# Shaping a minibinder for an AsnC-type protein

The target is an HTH asnC-type domain-containing protein from Actinomycetes. The site centres on a strand near its C-terminus, flanked by loops and helices.

Target sequence: MVIGSLDEEDFSLIHALQLRPRASWAQLGDALGSSPVTLTRRWERLRDGGGAWVTAYPRVPGRSRIQAAYVEIRCASGQVRALISELSTWPSVVSIEEASREYSLVLTVFGLGMHDLSTLLLDAIPGLPGVLNIRSHLVSRLHVEGSSWRVGALDRGRVQALSQLPPSGGTGGRQTAMQPWQEPYASLTAALGEDGRRTAADLARLTGRPVSTVRRQLGHLIAADALTFRCEIAQGLTPSPIVVNWWCQVPVAHVPTCVDRLRANPAIRQIASLPGPANLLVTTWMRSIEESMRMQEHLEQDLAPLSIVDSALILRTAKRMGWLLDDLGRSTGFVVTMPARRE

Starting minibinder, 90 residues: MEEERDEERLKKLQEIVERIAANGNKITDEDFREILRIVRKIPPSKARFLLYETEDGEFLRLRFRAKGKKYYVVFNLKEGKLKSEKIRIR

Predicted complex (target, then binder):
Amino acid sequence: MVIGSLDEEDFSLIHALQLRPRASWAQLGDALGSSPVTLTRRWERLRDGGGAWVTAYPRVPGRSRIQAAYVEIRCASGQVRALISELSTWPSVVSIEEASREYSLVLTVFGLGMHDLSTLLLDAIPGLPGVLNIRSHLVSRLHVEGSSWRVGALDRGRVQALSQLPPSGGTGGRQTAMQPWQEPYASLTAALGEDGRRTAADLARLTGRPVSTVRRQLGHLIAADALTFRCEIAQGLTPSPIVVNWWCQVPVAHVPTCVDRLRANPAIRQIASLPGPANLLVTTWMRSIEESMRMQEHLEQDLAPLSIVDSALILRTAKRMGWLLDDLGRSTGFVVTMPARRE
Amino acid sequence: MEEERDEERLKKLQEIVERIAANGNKITDEDFREILRIVRKIPPSKARFLLYETEDGEFLRLRFRAKGKKYYVVFNLKEGKLKSEKIRIR
């Protein structure tokens, strides 16, 4: 059965997992004042109902060669669902959003290097039936990534306690050349993409490798900071179901100041630098459309010389970081893992 | 009502998998698209689906129950065929 609503204890557990996605149930239990059994049962209900999940994907930007772009698509009438269905299965199309305007699809696209990204943007996506026009926006820098967003359910003491937990794993040597989309790591990365809380024992069973080998390999992934672990939430079940993408122009010298001020705002989901006249993309999760009017005023007045070039209200998210979602942002049983191995 | 819809979706999925197995283990692009249309509406408590790539190809793994049978099925989409299938009856 799908989850229809989230209660206070659900939000508390999700917030804890946003802070420490791989913390043990014992560690979470100590911080939250609940038994590990109680938390495990609650998490299973949340995940099985599509309300929350923990995933992992190669860090972008990072030591990986992954390049990112946002792609806006103008769709032929009646073709939006077919395009979403096709694009949803592409590992490189990591997120798909439906906007309330002429360019009705907004994709987040990961390429394994610029050649792969160029092929996706110039050939593969434009070649699909129903694509009328494309606007592509390369990501030059990702300042704030969606794994930073917090549901805001925990008091300061519990946040501090969770933040002070020891780091998970990562005692290995230097693995500076590691590519999480290549074996021996690719199978682990895919399995962690499906469930970012999998233990070394779970991963060993899934891959058929000895547990000691998998512990070492997982330790290398974590020590290299090769993956982002994220606890996601069914966005439509949060207090902030409204998503707006703000396409901003900021003089280059002022970008660091704008980013620093924006980081403090709890509505901020993502901040990316782009080449071109709209050089800063800001994504906000807000309580209402009326709040979006206040955010627009804040961006232009309090963050001058920032100006808004365009905005897009996102009505639904069909896919987020590999996970196919329903109309309330709940996970389905379908995951398309990253990275996309092209060579 | 919602559970009846889920059971109908799982039955359709079962029919697709069994048709592929009966027809030489070949999965077509159309089969894959039909599977995707079905699975988008199934909650994770009822089924799990994973699409992933390795050096050896692109794979679709399905795990679900339908009509008392348990399916754990892996397709290699680049080769267009079923790599493994387990059917368990409970």

All structures and outcomes here are computed predictions, untested by experiment. Each step applies mutations to the running best, initially the starting binder.

## The paired strand and its surroundings

If Phe49→Trp + Thr54→Asp were made, would binding suffer? Yes, predicted binding suffers greatly, and the starting design stays. Binder Phe49 hydrogen-bonds through its backbone to target Gly333 and Val335 and rests against target Phe334, while binder Thr54 only grazes target Glu183. The variant cannot be placed reliably. Tryptophan may be too bulky here, but its effect is not isolated.

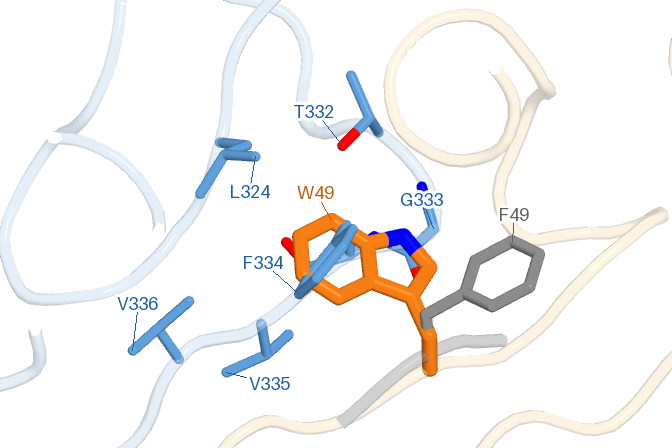
Phe49→Trp overlaid on the earlier pose near target Gly333, Phe334 and Val335, with the old side chain gray, the new one orange and target residues blue. Throughout, dashed lines are the polar contacts of just the one model drawn; only those that persist from model to model count as bonds in the text.

Does Leu36→Tyr + Phe49→Leu + Val74→Tyr make the association less stable? Yes, the modelled association is far less stable, so the variant is dropped. Binder Leu36, in the second helix, lies against target Thr89 and Phe334, so two mutations alter the packing around that same target ring. Binder Val74 has no lasting target contact. With no dependable structure for the new complex, the cause remains open.

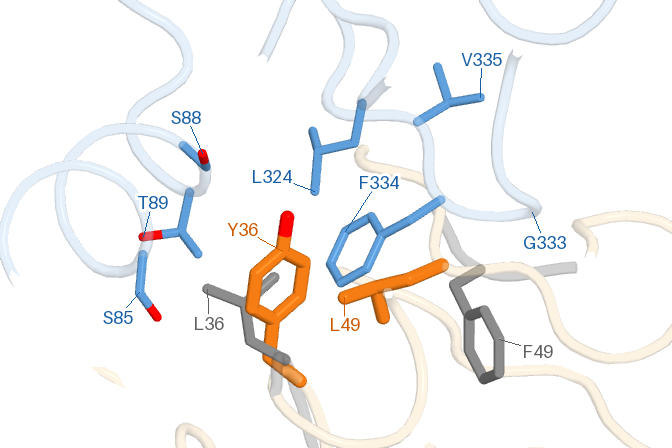
Leu36→Tyr and Phe49→Leu overlaid on the earlier pose near target Thr89, Leu324 and Phe334.

Suppose Glu2→Asp + Leu50→Tyr + Glu53→Leu were present. Would this be a poorer binder? Yes, it is predicted to be much poorer and is discarded. Binder Leu50 sits against target Glu194, Val335 and Thr337, binder Glu53 touches target Ala340, and binder Glu2 is outside the interface. No clear binding mode survives. Tyrosine may crowd the paired strands, or the acid at position 53 may matter.

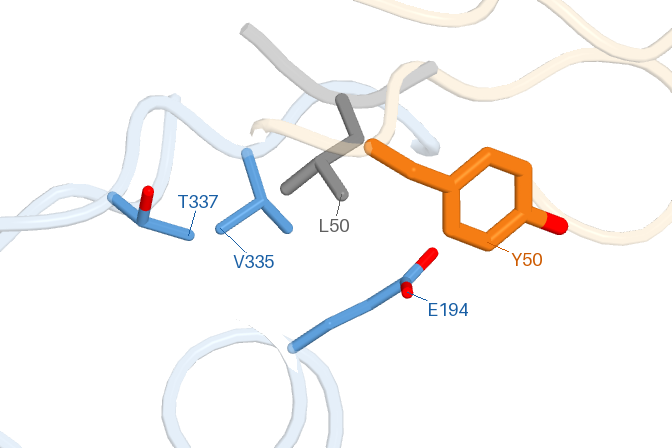
Leu50→Tyr overlaid on the earlier pose near target Glu194, Val335 and Thr337.

How does binding fare with Pro44→Thr + Phe49→Ile + Leu51→Val? Computed binding is severely impaired, and the starting design remains. Binder Pro44 meets target Thr332. Binder Leu51 contacts target Thr89 and Val336, while its backbone pairs with target Val335 and Thr337. The variant finds no convincing position. Losing proline could loosen the loop, and the β-branched isoleucine and valine may fit poorly.

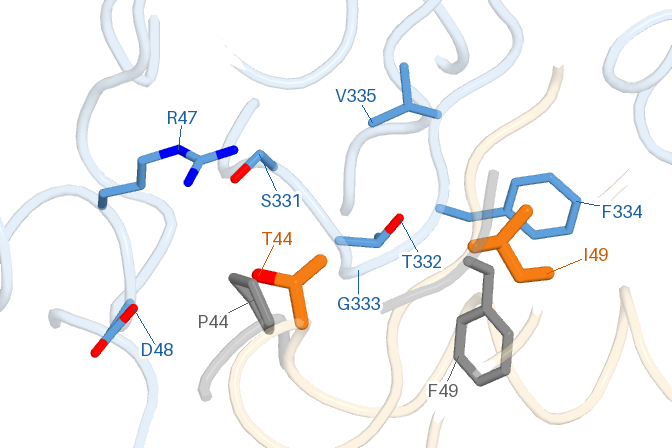
Pro44→Thr and Phe49→Ile overlaid on the earlier pose near target Asp48, Thr332 and Phe334.

Is binding impaired by Phe49→Trp + Tyr52→His + Leu60→Glu? Yes, heavily in the prediction, so none is kept. Binder Tyr52 only brushes target Ala190 and Thr337, and binder Leu60 makes no consistent contact. Again a Trp49 variant has no reliable placement, which supports the crowding explanation, although a new charge at position 60 could also disturb the binder's fold.

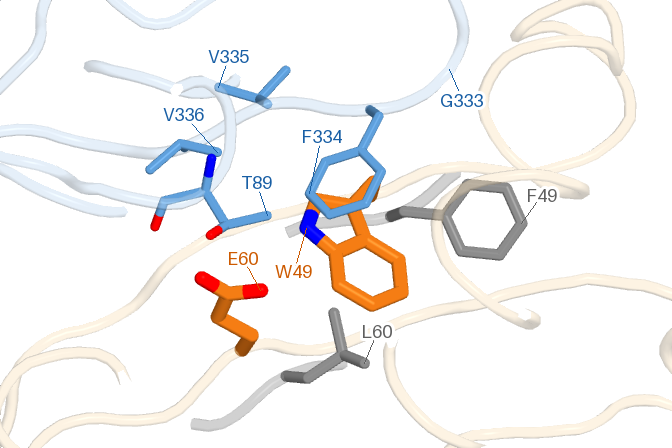
Phe49→Trp and Leu60→Glu overlaid on the earlier pose near target Thr89, Phe334 and Val336.

A binder at least as good as the running best is needed. Does Leu36→Tyr + Ser45→Gly + Phe49→Leu clear that bar? Yes, it is predicted to surpass it by far and becomes the running best. Binder Tyr36 keeps the contact with target Phe334 and trades target Thr89 for Leu324. Binder Leu49 preserves the strand pairing and also meets that target ring. Binder Gly45 retains the backbone bond to target Asp48 but loses serine's bond to target Met1. Nearby, binder Val39, Pro43 and Pro44 gain packing, while binder Ile42 loses its bond to target Gly333 and binder Arg48 no longer sits by the like-charged target Arg47.

Tyr36 and Leu49 also appear in the second step, so either Tyr74 is harmful there, or flexible Gly45 helps here, or both.

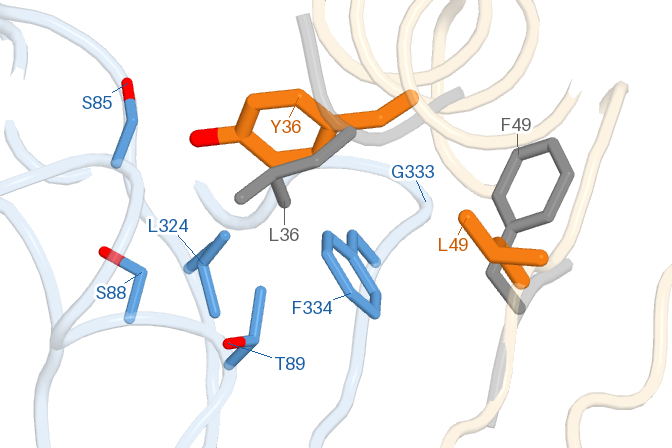
Leu36→Tyr and Phe49→Leu beside target Thr89, Leu324 and Phe334.

## The loop and the strand's charged neighbours

If Phe32→Tyr + Ala47→Leu + Arg48→Glu were made, would binding suffer? Yes, it is expected to suffer badly, and the running best stands. Binder Phe32 nestles against target Thr89 and Phe334, while binder Ala47 skims target Gly333. Binder Arg48 forms a salt bridge with target Glu194 and bonds to the backbone of target Gly333. The new complex is too uncertain to inspect, but reversing that charge plausibly turns attraction into repulsion.

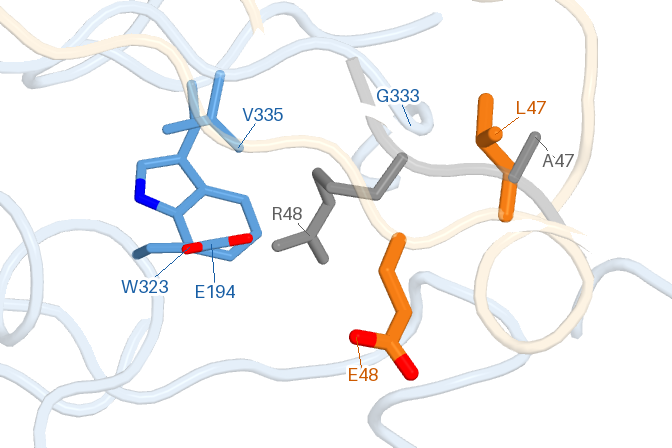
Arg48→Glu and Ala47→Leu overlaid on the earlier pose near target Glu194, Gly333 and Val335.

Does Pro44→His + Ala47→His + Leu49→Tyr destabilise the association? Yes, computed stability falls sharply, and the variant is set aside. Binder Pro44 fits among target Asp48, Gly49, Gly50, Ser331 and Thr332, and binder Leu49 lies on target Phe334. No trustworthy arrangement emerges afterwards. All three replacements are larger and more polar, which may prevent a close approach.

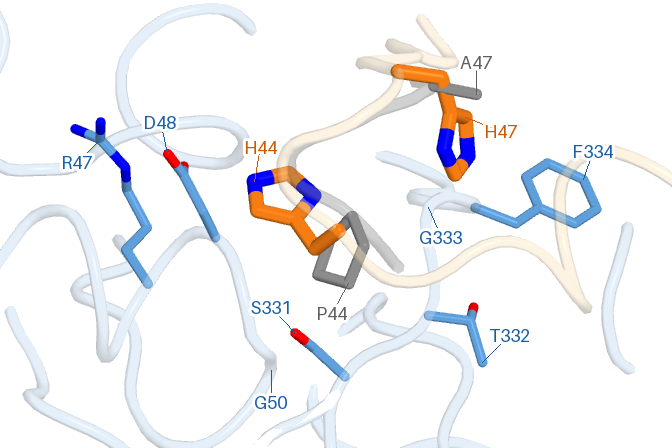
Pro44→His and Ala47→His overlaid on the earlier pose near target Asp48, Thr332 and Gly333.

Suppose the binder carried Ala47→His + Glu53→Leu + Arg63→Asp. Would it bind more poorly? Yes, far more poorly by prediction, so it is rejected. Binder Glu53 now touches target Pro91, bonds to the backbone of target Ala340 and forms a salt bridge with target Arg342. Leucine's side chain can make neither polar interaction. Replacing binder Arg63 might ease repulsion from target Arg198, yet the variant has no settled position. Bulk at binder position 47 is another suspect.

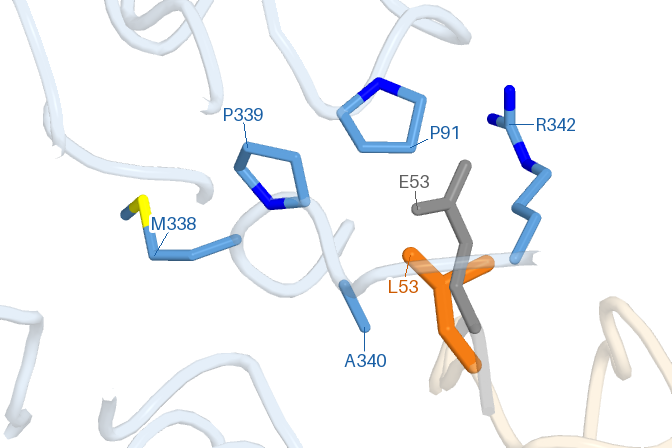
Glu53→Leu overlaid on the earlier pose near target Pro91, Ala340 and Arg342.

What is the binding outcome of Leu50→Arg + Glu53→Met? Modelled binding is greatly impaired, and neither mutation is kept. Arginine could in principle pair with target Glu194, but no credible complex forms. Binder Leu50's nonpolar contact with target Val335 may be more valuable, and methionine cannot reproduce binder Glu53's salt bridge.

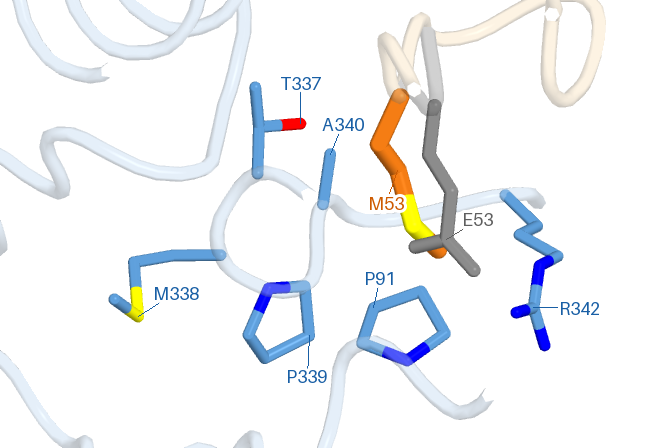
Glu53→Met overlaid on the earlier pose near target Pro91, Ala340 and Arg342.

## The second helix and the interface rim

Is binding impaired by Arg40→Leu + Glu55→Asp + Lys86→Arg? Not at all; predicted binding is enhanced, and all three carry forward. Binder Arg40 hardly reaches the target, whereas Leu40 settles against target Leu324, Thr332 and Phe334. Binder Asp55 keeps the contact with target Glu183, and binder position 86 stays clear. Binder Arg33 and Glu53 gain salt bridges to target Glu86 and Arg341 respectively, while binder Leu50 leaves target Thr337. Better coverage of the hydrophobic patch is a likely explanation, though Leu40 is never tested alone.

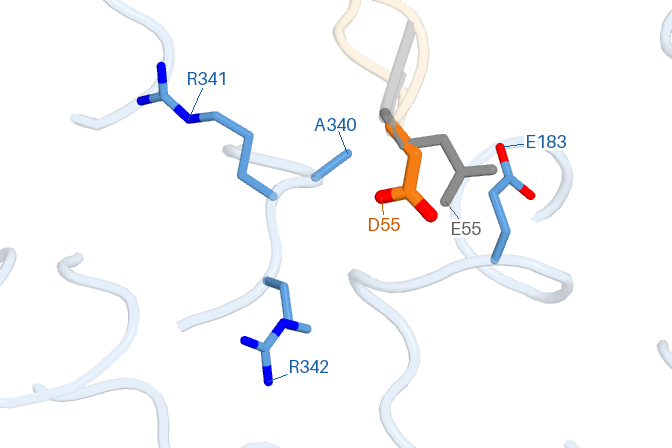
Glu55→Asp beside target Glu183, Arg341 and Arg342.

Does Asp29→Lys + Lys83→Ile at least match the running best? Yes, it surpasses it in predicted binding and takes its place. Neither position touches the target consistently, before or after, and the bridge from binder Arg33 to target Glu86 disappears. The contacts do not explain this gain.

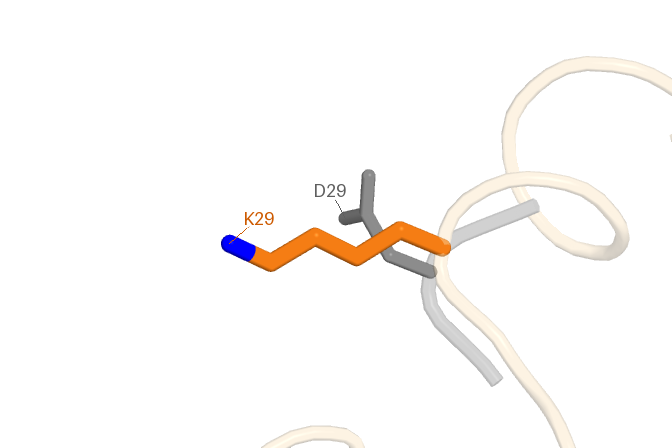
Asp29→Lys, with no target residue near enough to draw.

If Glu53→Asn + Phe59→Tyr + Arg90→Glu were made, would binding suffer? Yes, computed binding drops steeply, and the running best holds. Of these binder residues, only Glu53 steadily engages the target, at Pro91 and the Ala340 backbone. The variant's placement is unresolved. The shorter, neutral asparagine may fail to keep those contacts, although the other mutations could contribute.

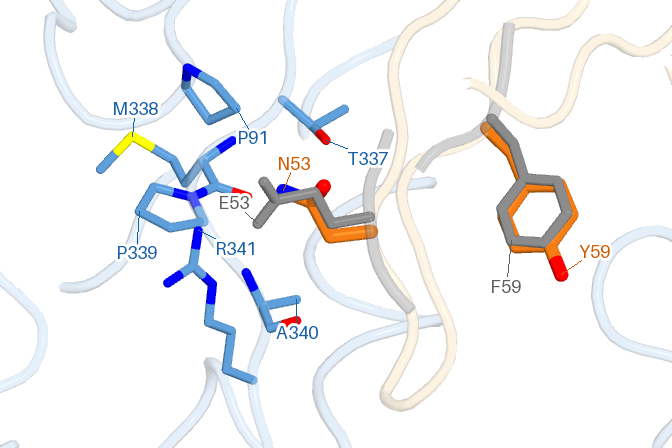
Glu53→Asn and Phe59→Tyr overlaid on the earlier pose near target Pro91, Ala340 and Arg341.

Does Glu8→Ala + Gln14→Leu + Asp56→Lys make the association less stable? No, predicted stability is about the same, and the running best is retained. All three positions lie off the interface in both designs. Binder Tyr52 gains contact with target Ala190, and binder Glu53 bridges to target Arg342, without evident benefit.

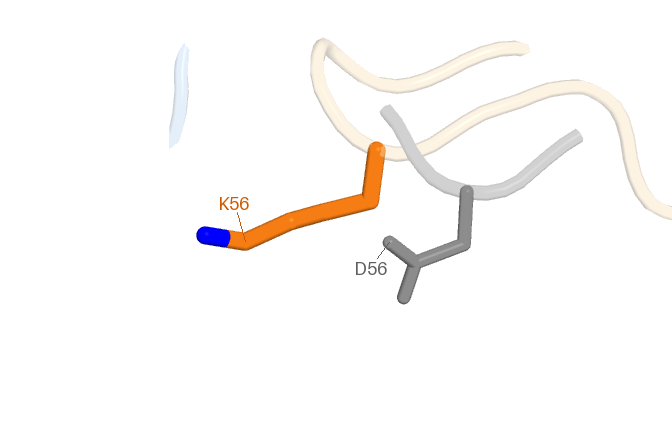
Asp56→Lys, with no target residue close enough to show.

Suppose Asp56→Lys + Arg63→Ser were present. Would this be a poorer binder? No, it is expected to be about as good, though it is not adopted. Neither position holds a target contact before or after. Binder Tyr52 and Thr54 pick up target Ala190 and Ala186 respectively, while binder Tyr36 loses packing with target Ser85 and binder Arg48 loses its bond to target Gly333 and its contact with target Val335. These shifts may offset each other.

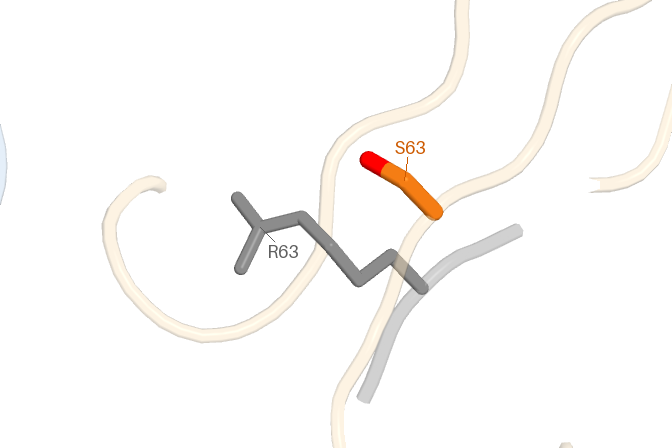
Arg63→Ser, with no target residue near enough to appear.

## The whole interface

The best design overall carries Asp29→Lys + Leu36→Tyr + Arg40→Leu + Ser45→Gly + Phe49→Leu + Glu55→Asp + Lys83→Ile + Lys86→Arg. It is predicted to bind far better than the start, with a confidently modelled interface.

Final sequence: MEEERDEERLKKLQEIVERIAANGNKITKEDFREIYRIVLKIPPGKARLLLYETDDGEFLRLRFRAKGKKYYVVFNLKEGKLISERIRIR

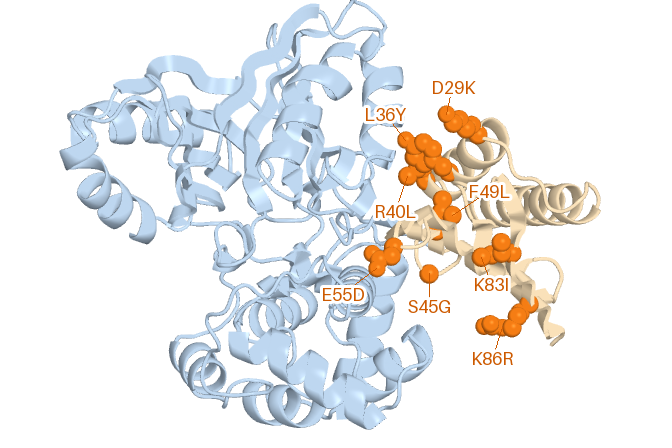
The final complex, with the target pale blue, the binder pale orange and side chains that differ from the start as orange spheres.

The predictions favor a binder strand whose backbone pairs with target Gly333, Val335 and Thr337, with leucines at binder positions 49 to 51. They also favor aromatic and aliphatic cover for target Phe334, supplied by binder Phe32, Tyr36, Val39 and Leu40, and a compact binder loop with Pro44 and Gly45 beside target Asp48. Positive binder Arg48 and Arg61 meet target Glu194, and binder Glu53 reaches the target's C-terminal tail.

The predictions disfavor variants with tryptophan or tyrosine at binder position 49, bulky residues at 47, an acid at 48, or replacements for Pro44, Leu50 or Glu53. Each of these warnings is inferred from mutations made in combination.